Odorant binding protein 5 comes from the Chrysopinae, a subfamily of green lacewings. The site considered here was a largely helical surface, with nonpolar and aromatic side chains, several lysines and a short loop.

Target sequence: MKNFITLCVIAAAFCIVQNQAKITAEQQKTFKQRSEECKTETKVDPQLIENVKKGEAVSSDDFKAYAICLTKRLQLLNDAGDVNMEKALSLLPAGEDKAAAQKSLEKCQNIKVDELNNTKFLRSLCIYKEFKGIL

The starting design was a 63-residue minibinder that met this site with two helices, mainly the first.

Starting sequence: SLSKEELELILAQGHFAFFIQMAELQEQAKGASEEEREKIMNEAIDEFDEREDKVEKLIKAKD

Predicted starting complex, target first:
Amino acid sequence: MKNFITLCVIAAAFCIVQNQAKITAEQQKTFKQRSEECKTETKVDPQLIENVKKGEAVSSDDFKAYAICLTKRLQLLNDAGDVNMEKALSLLPAGEDKAAAQKSLEKCQNIKVDELNNTKFLRSLCIYKEFKGIL
Amino acid sequence: SLSKEELELILAQGHFAFFIQMAELQEQAKGASEEEREKIMNEAIDEFDEREDKVEKLIKAKD
Repeated sequence: MKNFITLCVIAAAFCIVQNQAKITAEQQKTFKQRSEECKTETKVDPQLIENVKKGEAVSSDDFKAYAICLTKRLQLLNDAGDVNMEKALSLLPAGEDKAAAQKSLEKCQNIKVDELNNTKFLRSLCIYKEFKGIL
Repeated sequence: SLSKEELELILAQGHFAFFIQMAELQEQAKGASEEEREKIMNEAIDEFDEREDKVEKLIKAKD
């Protein structure tokens, strides 16, 4: 009994970690589709996206537009640049500490710089910190 | 010679790019077994974690 309870706790923690890395196949397809739509809409050079994956900082207008486009099409940011807290929290697995995530996302909403497009860009980048590993 | 601000931008862009990379890897691996897909995804997570840690250490060194 005691060993079974301990094993269940360890297994539950392991399942939570794997569940955090898994969203539905429909959501995965939607994320890919929205990315392709934004690549077409903004005409961002795909090489810039590859360069960011390699750890290069990219600040071209096309890359900013791509990041903003995707974040809006995922319904995580509205046209005014406001973070959609409900949508962002709804994407987190049920076992997540949503109060901590909301506090972190509020930091993203508090980002404000002189130019609105740059505010939208920096807010967009900030949101994805909360989504590490859910895919 | 990168500034703290440039390193923080690299870190933030890295999270965005990793989200896109993970979505692309899941699509590319859809024909593989669940074990193969999990291995591919975990390897990508481990590589990202190493890069994130290196950048965070560089940021801390600026303080």

All structures and binding outcomes below were computed, and none was measured. Each variant carried several swaps in the binder and was compared with the parent, the best design up to that point.

## Variant 1

Once I10V/E24D/E38Y was introduced, the predicted interaction weakened. Binder V10 still lay against target A57. D24 kept the salt bridge to target K53, added one to K32 and no longer sat near the like-charged E50, while Y38 reached target V17. Binder F18, however, lost target K132. These mostly favorable-looking changes did not explain the decline, and the starting design remained the parent.

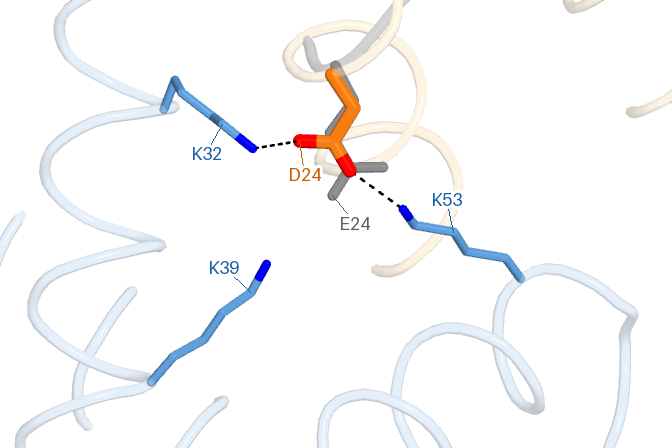
E24D near target K32, K39 and K53, with the old side chain gray, the new one orange and target residues blue. These views use one predicted model apiece and draw its polar contacts as dashes; only those that persist from model to model count as bonds in the text.

## Variant 2

In the A17F/Q26E/E52P variant, the modelled interaction was greatly weakened, and no reliable placement emerged. Binder A17 had fitted against target V52 and K53, Q26 had hydrogen-bonded to target Q28 and the L135 backbone, and E52 had paired with target K132. Crowding by phenylalanine or a proline disrupting the second helix could each have contributed.

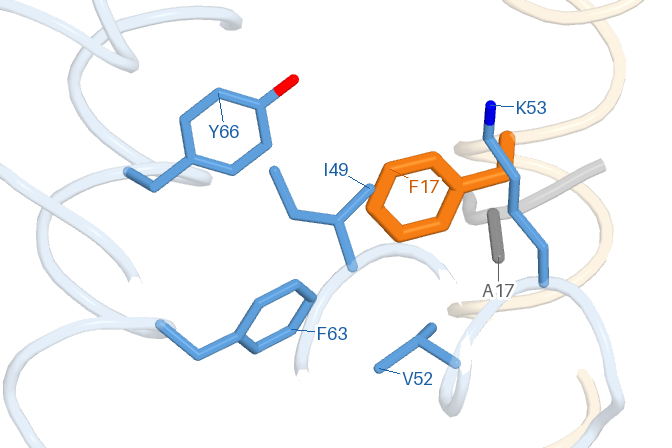
A17F with target I49, V52, K53, F63 and Y66.

## Variant 3

The predicted affinity conferred by E24N/E38A fell far below the parent's, leaving the binding position uncertain. Binder E38 had no stable target contact, whereas E24 had formed a salt bridge with target K53. Neutral asparagine cannot form one, making lost charge a plausible cause.

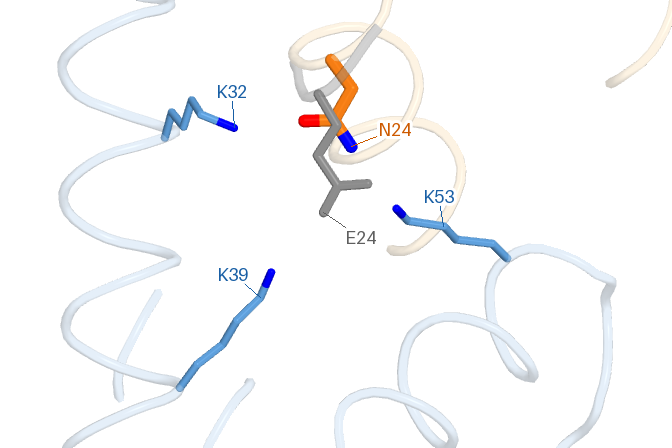
E24N with target K32, K39 and K53.

## Variant 4

With Q13D/F48A/E52K introduced, computed binding weakened sharply, and the binder could not be placed with confidence. Its Q13 had nestled among target A57, V58, F63 and L125, hydrogen-bonding to the V58 backbone. Aspartate is shorter and cannot normally donate that bond. Binder F48 and E52 had both engaged target K132, which a lysine would tend to repel.

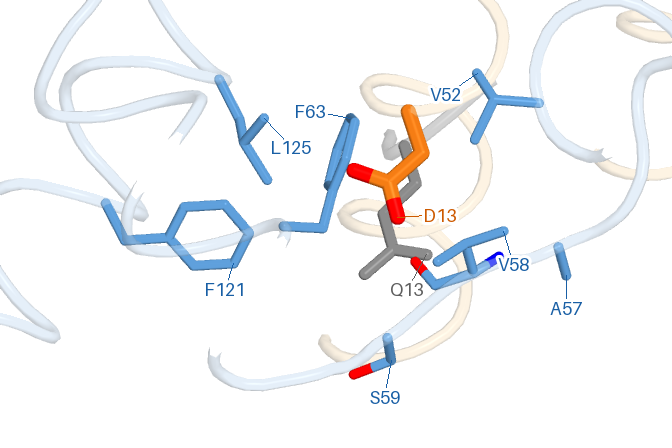
Q13D with target A57, V58, F63 and L125.

## Variant 5

In the Q13F/Q26A variant, the predicted interaction was much weaker, with no dependable arrangement. Both binder glutamines had hydrogen-bonded to the target backbone, at V58 and L135 respectively. Neither new side chain can do so, suggesting that hydrophobic bulk was not enough to replace these polar links.

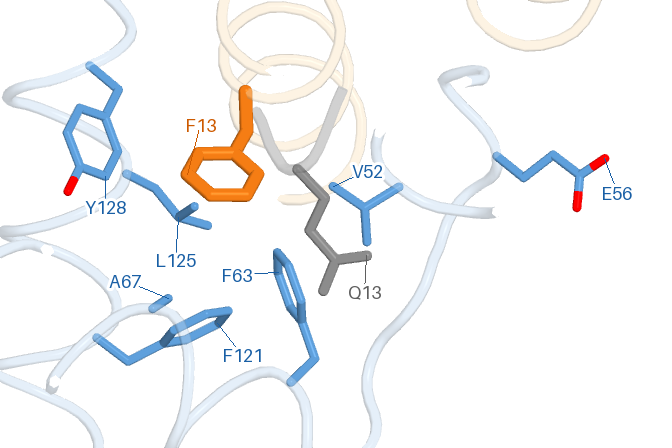
Q13F with target V52, F63, F121 and L125.

## Variant 6

The expected affinity of A17D/E38Y trailed the parent's by a wide margin, and its placement was unresolved. Binder position 38 had been free of steady contact, but A17 had sat against target V52 and K53. Partly burying a carboxylate there may have been costly, despite the neighboring lysine.

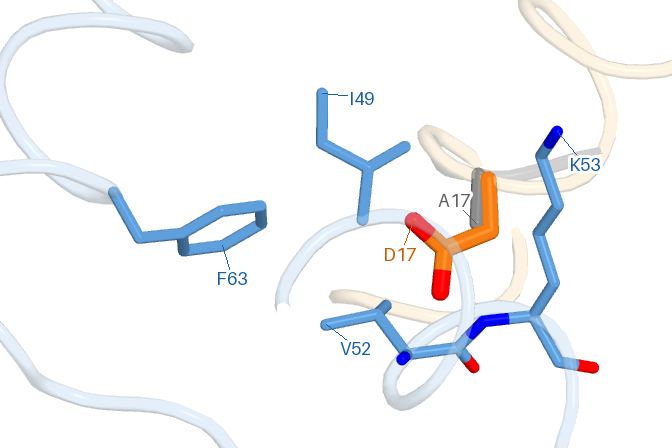
A17D, laid onto the earlier design's pose, with target I49, V52, K53 and F63.

## Variant 7

Once F16H/I20M/A23T was introduced, the modelled interaction weakened greatly and lost its defined geometry. Binder F16 had filled a pocket of target F63, Y66, A67, L70, L125 and Y128. I20 had also touched target L70, while A23 only grazed target F31 and L135. Histidine, smaller and more polar than phenylalanine, probably suited that greasy pocket poorly.

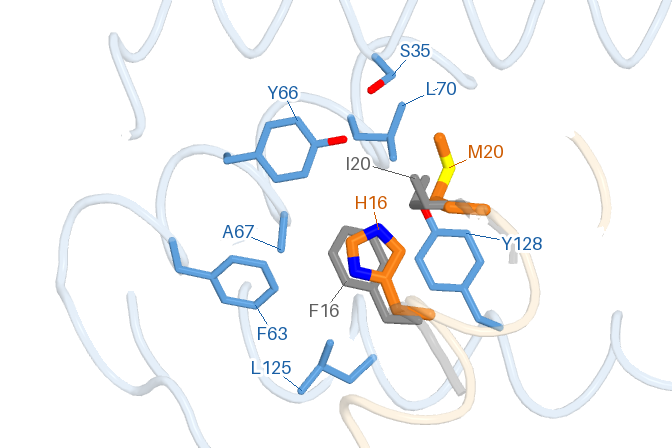
F16H and I20M with target F63, Y66, L70, L125 and Y128.

## Variant 8

In the F16I/R51A variant, predicted binding was severely weakened, and no convincing complex formed. Isoleucine is hydrophobic, but it branches near the backbone and may not have reached into the pocket as binder F16 did. R51A also removed the side chain that had hydrogen-bonded to the backbone of target K53.

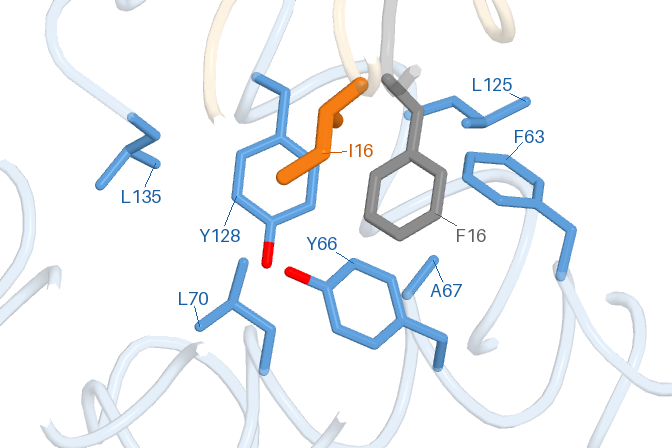
F16I with target F63, Y66, A67, L70, L125 and Y128.

## Variant 9

The computed affinity conferred by H15Y/E24R/F48I was far lower than the parent's, without a trustworthy placement. Binder H15 had rested on target Y128 and K129, and F48 on target K132. E24R turned the partner of target K53 into a positive charge, so repulsion was one possible explanation.

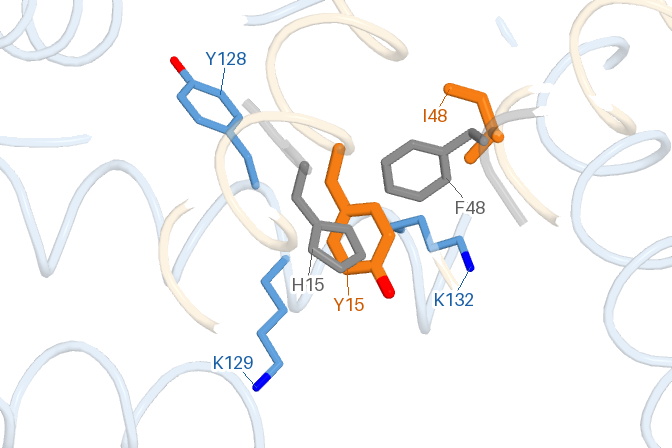
H15Y and F48I with target Y128, K129 and K132.

## Variant 10

After Q13M/F16I/D49E was introduced, the predicted interaction weakened drastically, and the binder's position became unclear. Methionine could not reproduce the hydrogen bond from binder Q13 to target V58, and the pocket again lost its phenylalanine. D49E kept the charge that had paired with target K132 and seemed the mildest swap.

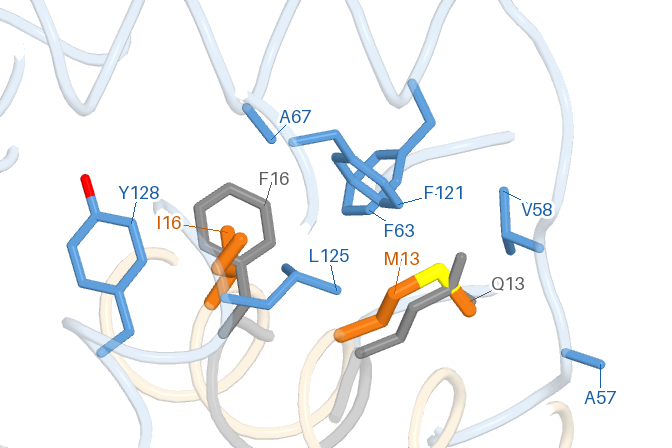
Q13M and F16I with target V58, F63, A67, L125 and Y128.

## Variant 11

In the F16M/F18E/E38N variant, the modelled interaction was essentially preserved. Binder M16 retained target A67, L70, L125 and Y128, though not F63 or Y66. Its long, flexible chain may have adapted to the pocket better than isoleucine or histidine.

Binder E18 only brushed target K132, where F18 had packed, and N38 stayed out of contact. Binder L9 gained target F121 and Q13 gained target V52, while F48 lost target K132. The parent was kept.

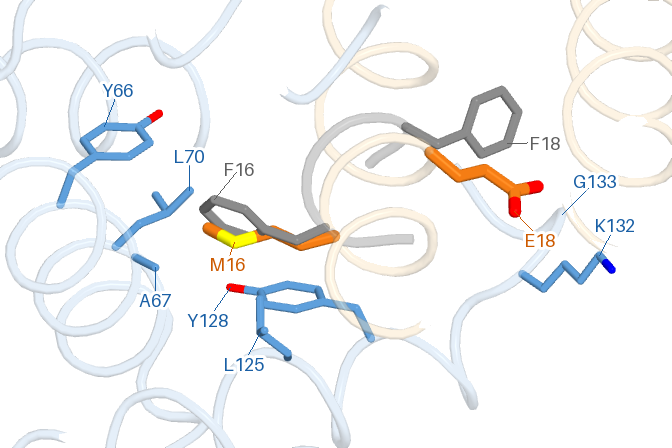
F16M and F18E with target A67, L70, L125, Y128 and K132.

## Variant 12

The predicted affinity conferred by I10V/M41S/F48L roughly equalled the parent's. Binder V10 and L48 kept their respective target partners, A57 and K132, so position 48 apparently did not require a ring. S41 merely skimmed target K22. Binder L9 and Q13 again picked up target F121 and V52, but these swaps were not carried forward.

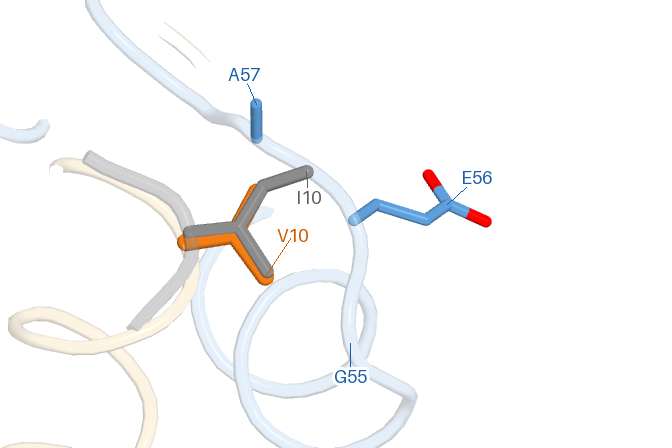
I10V with target G55, E56 and A57.

## Variant 13

Once L9W/I10P/E38I was introduced, computed binding dropped steeply, with no settled orientation. Binder L9 and I10 had both leaned on target A57 in the loop, while E38 had no steady partner. Tryptophan may have been too bulky, and proline, lacking a backbone NH, may have distorted the first helix.

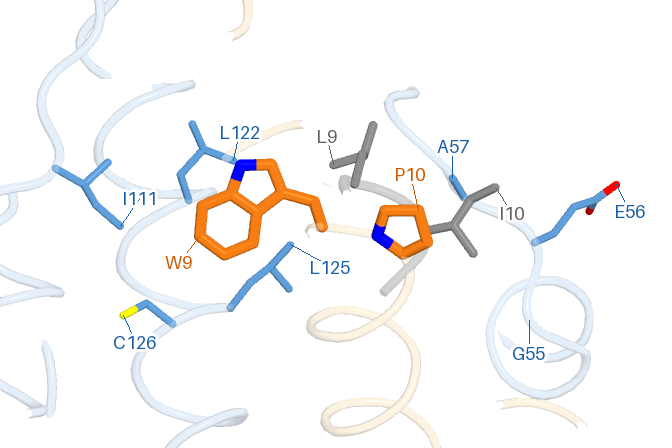
L9W and I10P with target G55, E56, A57 and L125.

## Variant 14

In the H15Y/Q26N variant, the predicted interaction was greatly strengthened. Binder Y15 kept target Y128 and K129 and extended to K132, plausibly because a larger ring can cover more of the lysines' hydrocarbon stems. The shorter N26 gave up its hydrogen bonds to target Q28 and L135, bonding instead to the target A25 backbone and packing against A25 and Q28.

Binder Q13, F18 and A23 also gained packing with target V52, L135 and K32, respectively. Neither swap could take sole credit, although H15Y's different fate in variant 9 pointed to its companions there. This became the parent.

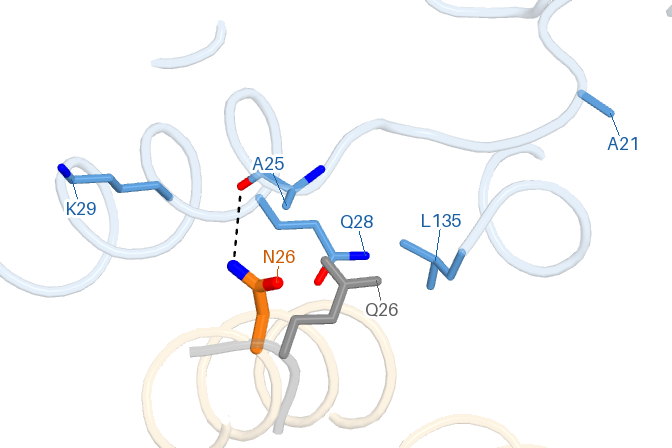
Q26N with target A25, Q28, K29 and L135.

## Variant 15

The expected affinity conferred by L9W/F16I lagged far behind the new parent's, and no clear binding mode remained. The swaps altered the binder's contact with target A57 and its anchor in the hydrophobic pocket. Each had already appeared in poorly scoring variants, and the improved parent did not rescue the pair.

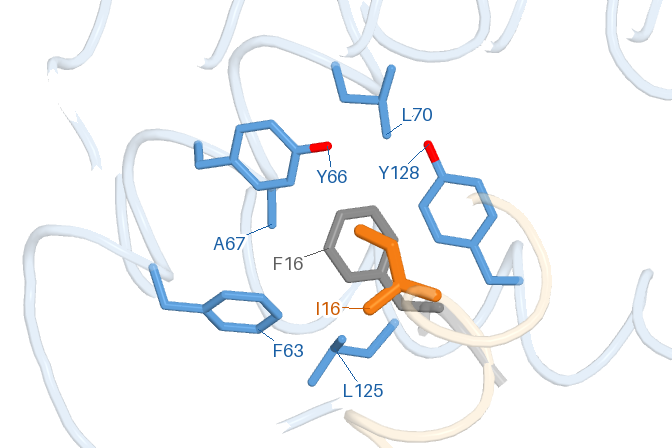
F16I with target F63, Y66, A67, L70, L125 and Y128.

## Variant 16

With L9H/F48Y/R51N in place, the modelled interaction weakened greatly, leaving the complex ill-defined. Polar groups entered where binder L9 had packed on target A57 and F48 on target K132. Asparagine was also probably too short to keep the hydrogen bond from binder R51 to the target K53 backbone.

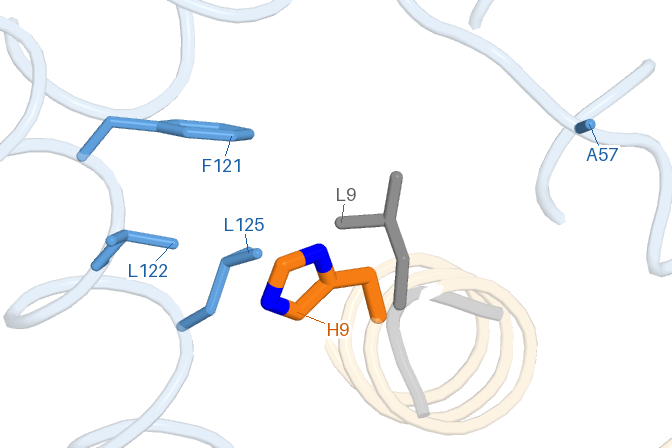
L9H with target A57, F121, L122 and L125.

## Variant 17

In the I20V/A23K/D49P variant, predicted binding was much reduced, and no credible fit was found. Valine shortened the side chain that had touched target L70. A23K put a positive charge where alanine had packed on target K32. D49P removed a salt bridge to target K132 and may have bent the second helix.

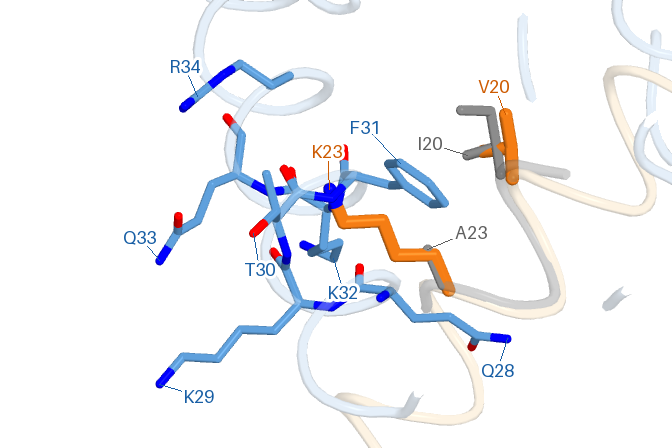
A23K and I20V, laid onto the earlier design's pose, with target Q28, F31 and K32.

## Variant 18

The predicted affinity conferred by A17G/E24D/E27D exceeded the parent's. Binder G17 only lightly touched target V52 and K53, where alanine had packed. In this parent, E24 had paired with target K39 and K53; D24 paired with K32 and K53, still near the like-charged E50. D27 made a new contact with target K32.

Binder I20 gained target F31 and I49, and F19 gained target K132, while I10, A12 and Q13 lost target G55, L125 and V52, respectively. Smaller side chains may have let the helix settle differently. Since E24D had also appeared in the weaker variant 1, it could not be credited alone. All three swaps passed into the new parent.

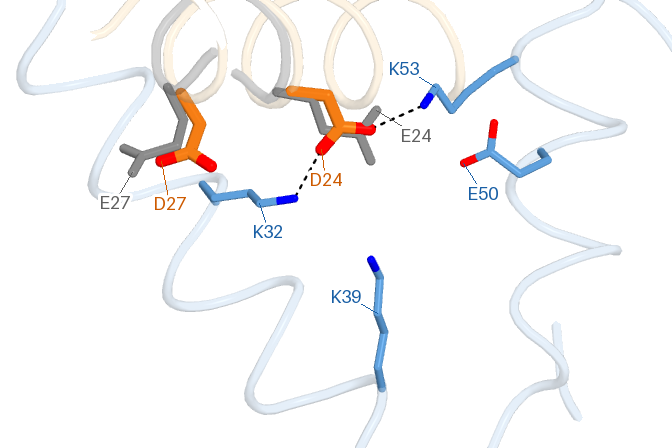
E24D and E27D with target K32, K39, E50 and K53.

## Variant 19

Once M22Q/A23L was introduced, the predicted interaction persisted almost unaltered. Binder M22 had scarcely touched target Q28, whereas Q22 hydrogen-bonded to the target G133 backbone and packed on L135. Binder L23 added target L135 to alanine's partners, F31 and K32. Losses may have offset these gains: binder L9 left target A57, and Y15 and F19 left target K132. The parent was retained.

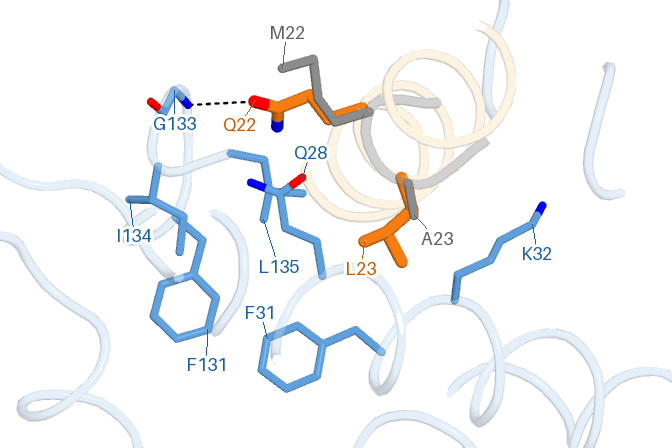
A23L and M22Q with target F31, K32, G133 and L135.

## What the predictions favor

The best design was variant 18, carrying H15Y/A17G/E24D/Q26N/E27D. Its interface was modelled with confidence, and its predicted binding far surpassed that of the starting design.

Final sequence: SLSKEELELILAQGYFGFFIQMADLNDQAKGASEEEREKIMNEAIDEFDEREDKVEKLIKAKD

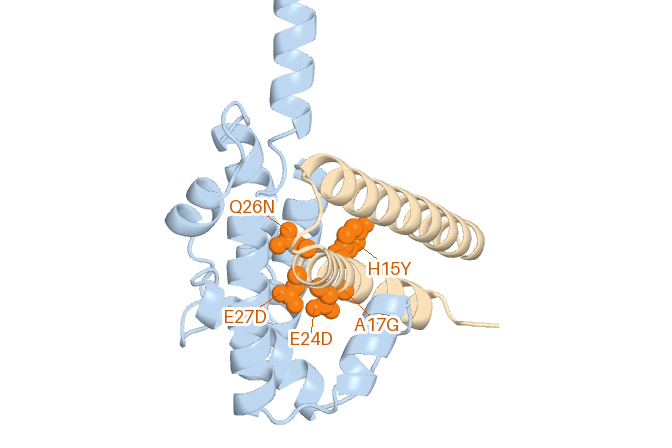
The final complex, with the target pale blue, the binder pale orange and side chains that differ from the start as orange spheres.

Because swaps always came in groups, these preferences are inferences. The predictions favored a hydrophobic core on the binder's first helix: phenylalanine at 16, or possibly methionine, in the pocket around target L70 and Y128, with F19 and I20 against target F31. Beside it they favored tyrosine at 15, very little bulk at 17, and aliphatic side chains at 9 and 10 against target A57.

Around that core, they favored hydrogen bonds to the target backbone from binder Q13, N26 and R51. Acidic residues at binder 24 and 49 complemented target K32, K53 and K132, and phenylalanine or leucine at 48 packed against the last of these.

The predictions argued against replacing binder Q13, putting isoleucine or histidine at 16, adding bulk or charge at 17, placing prolines within the helices, and facing the target's lysines with positive side chains.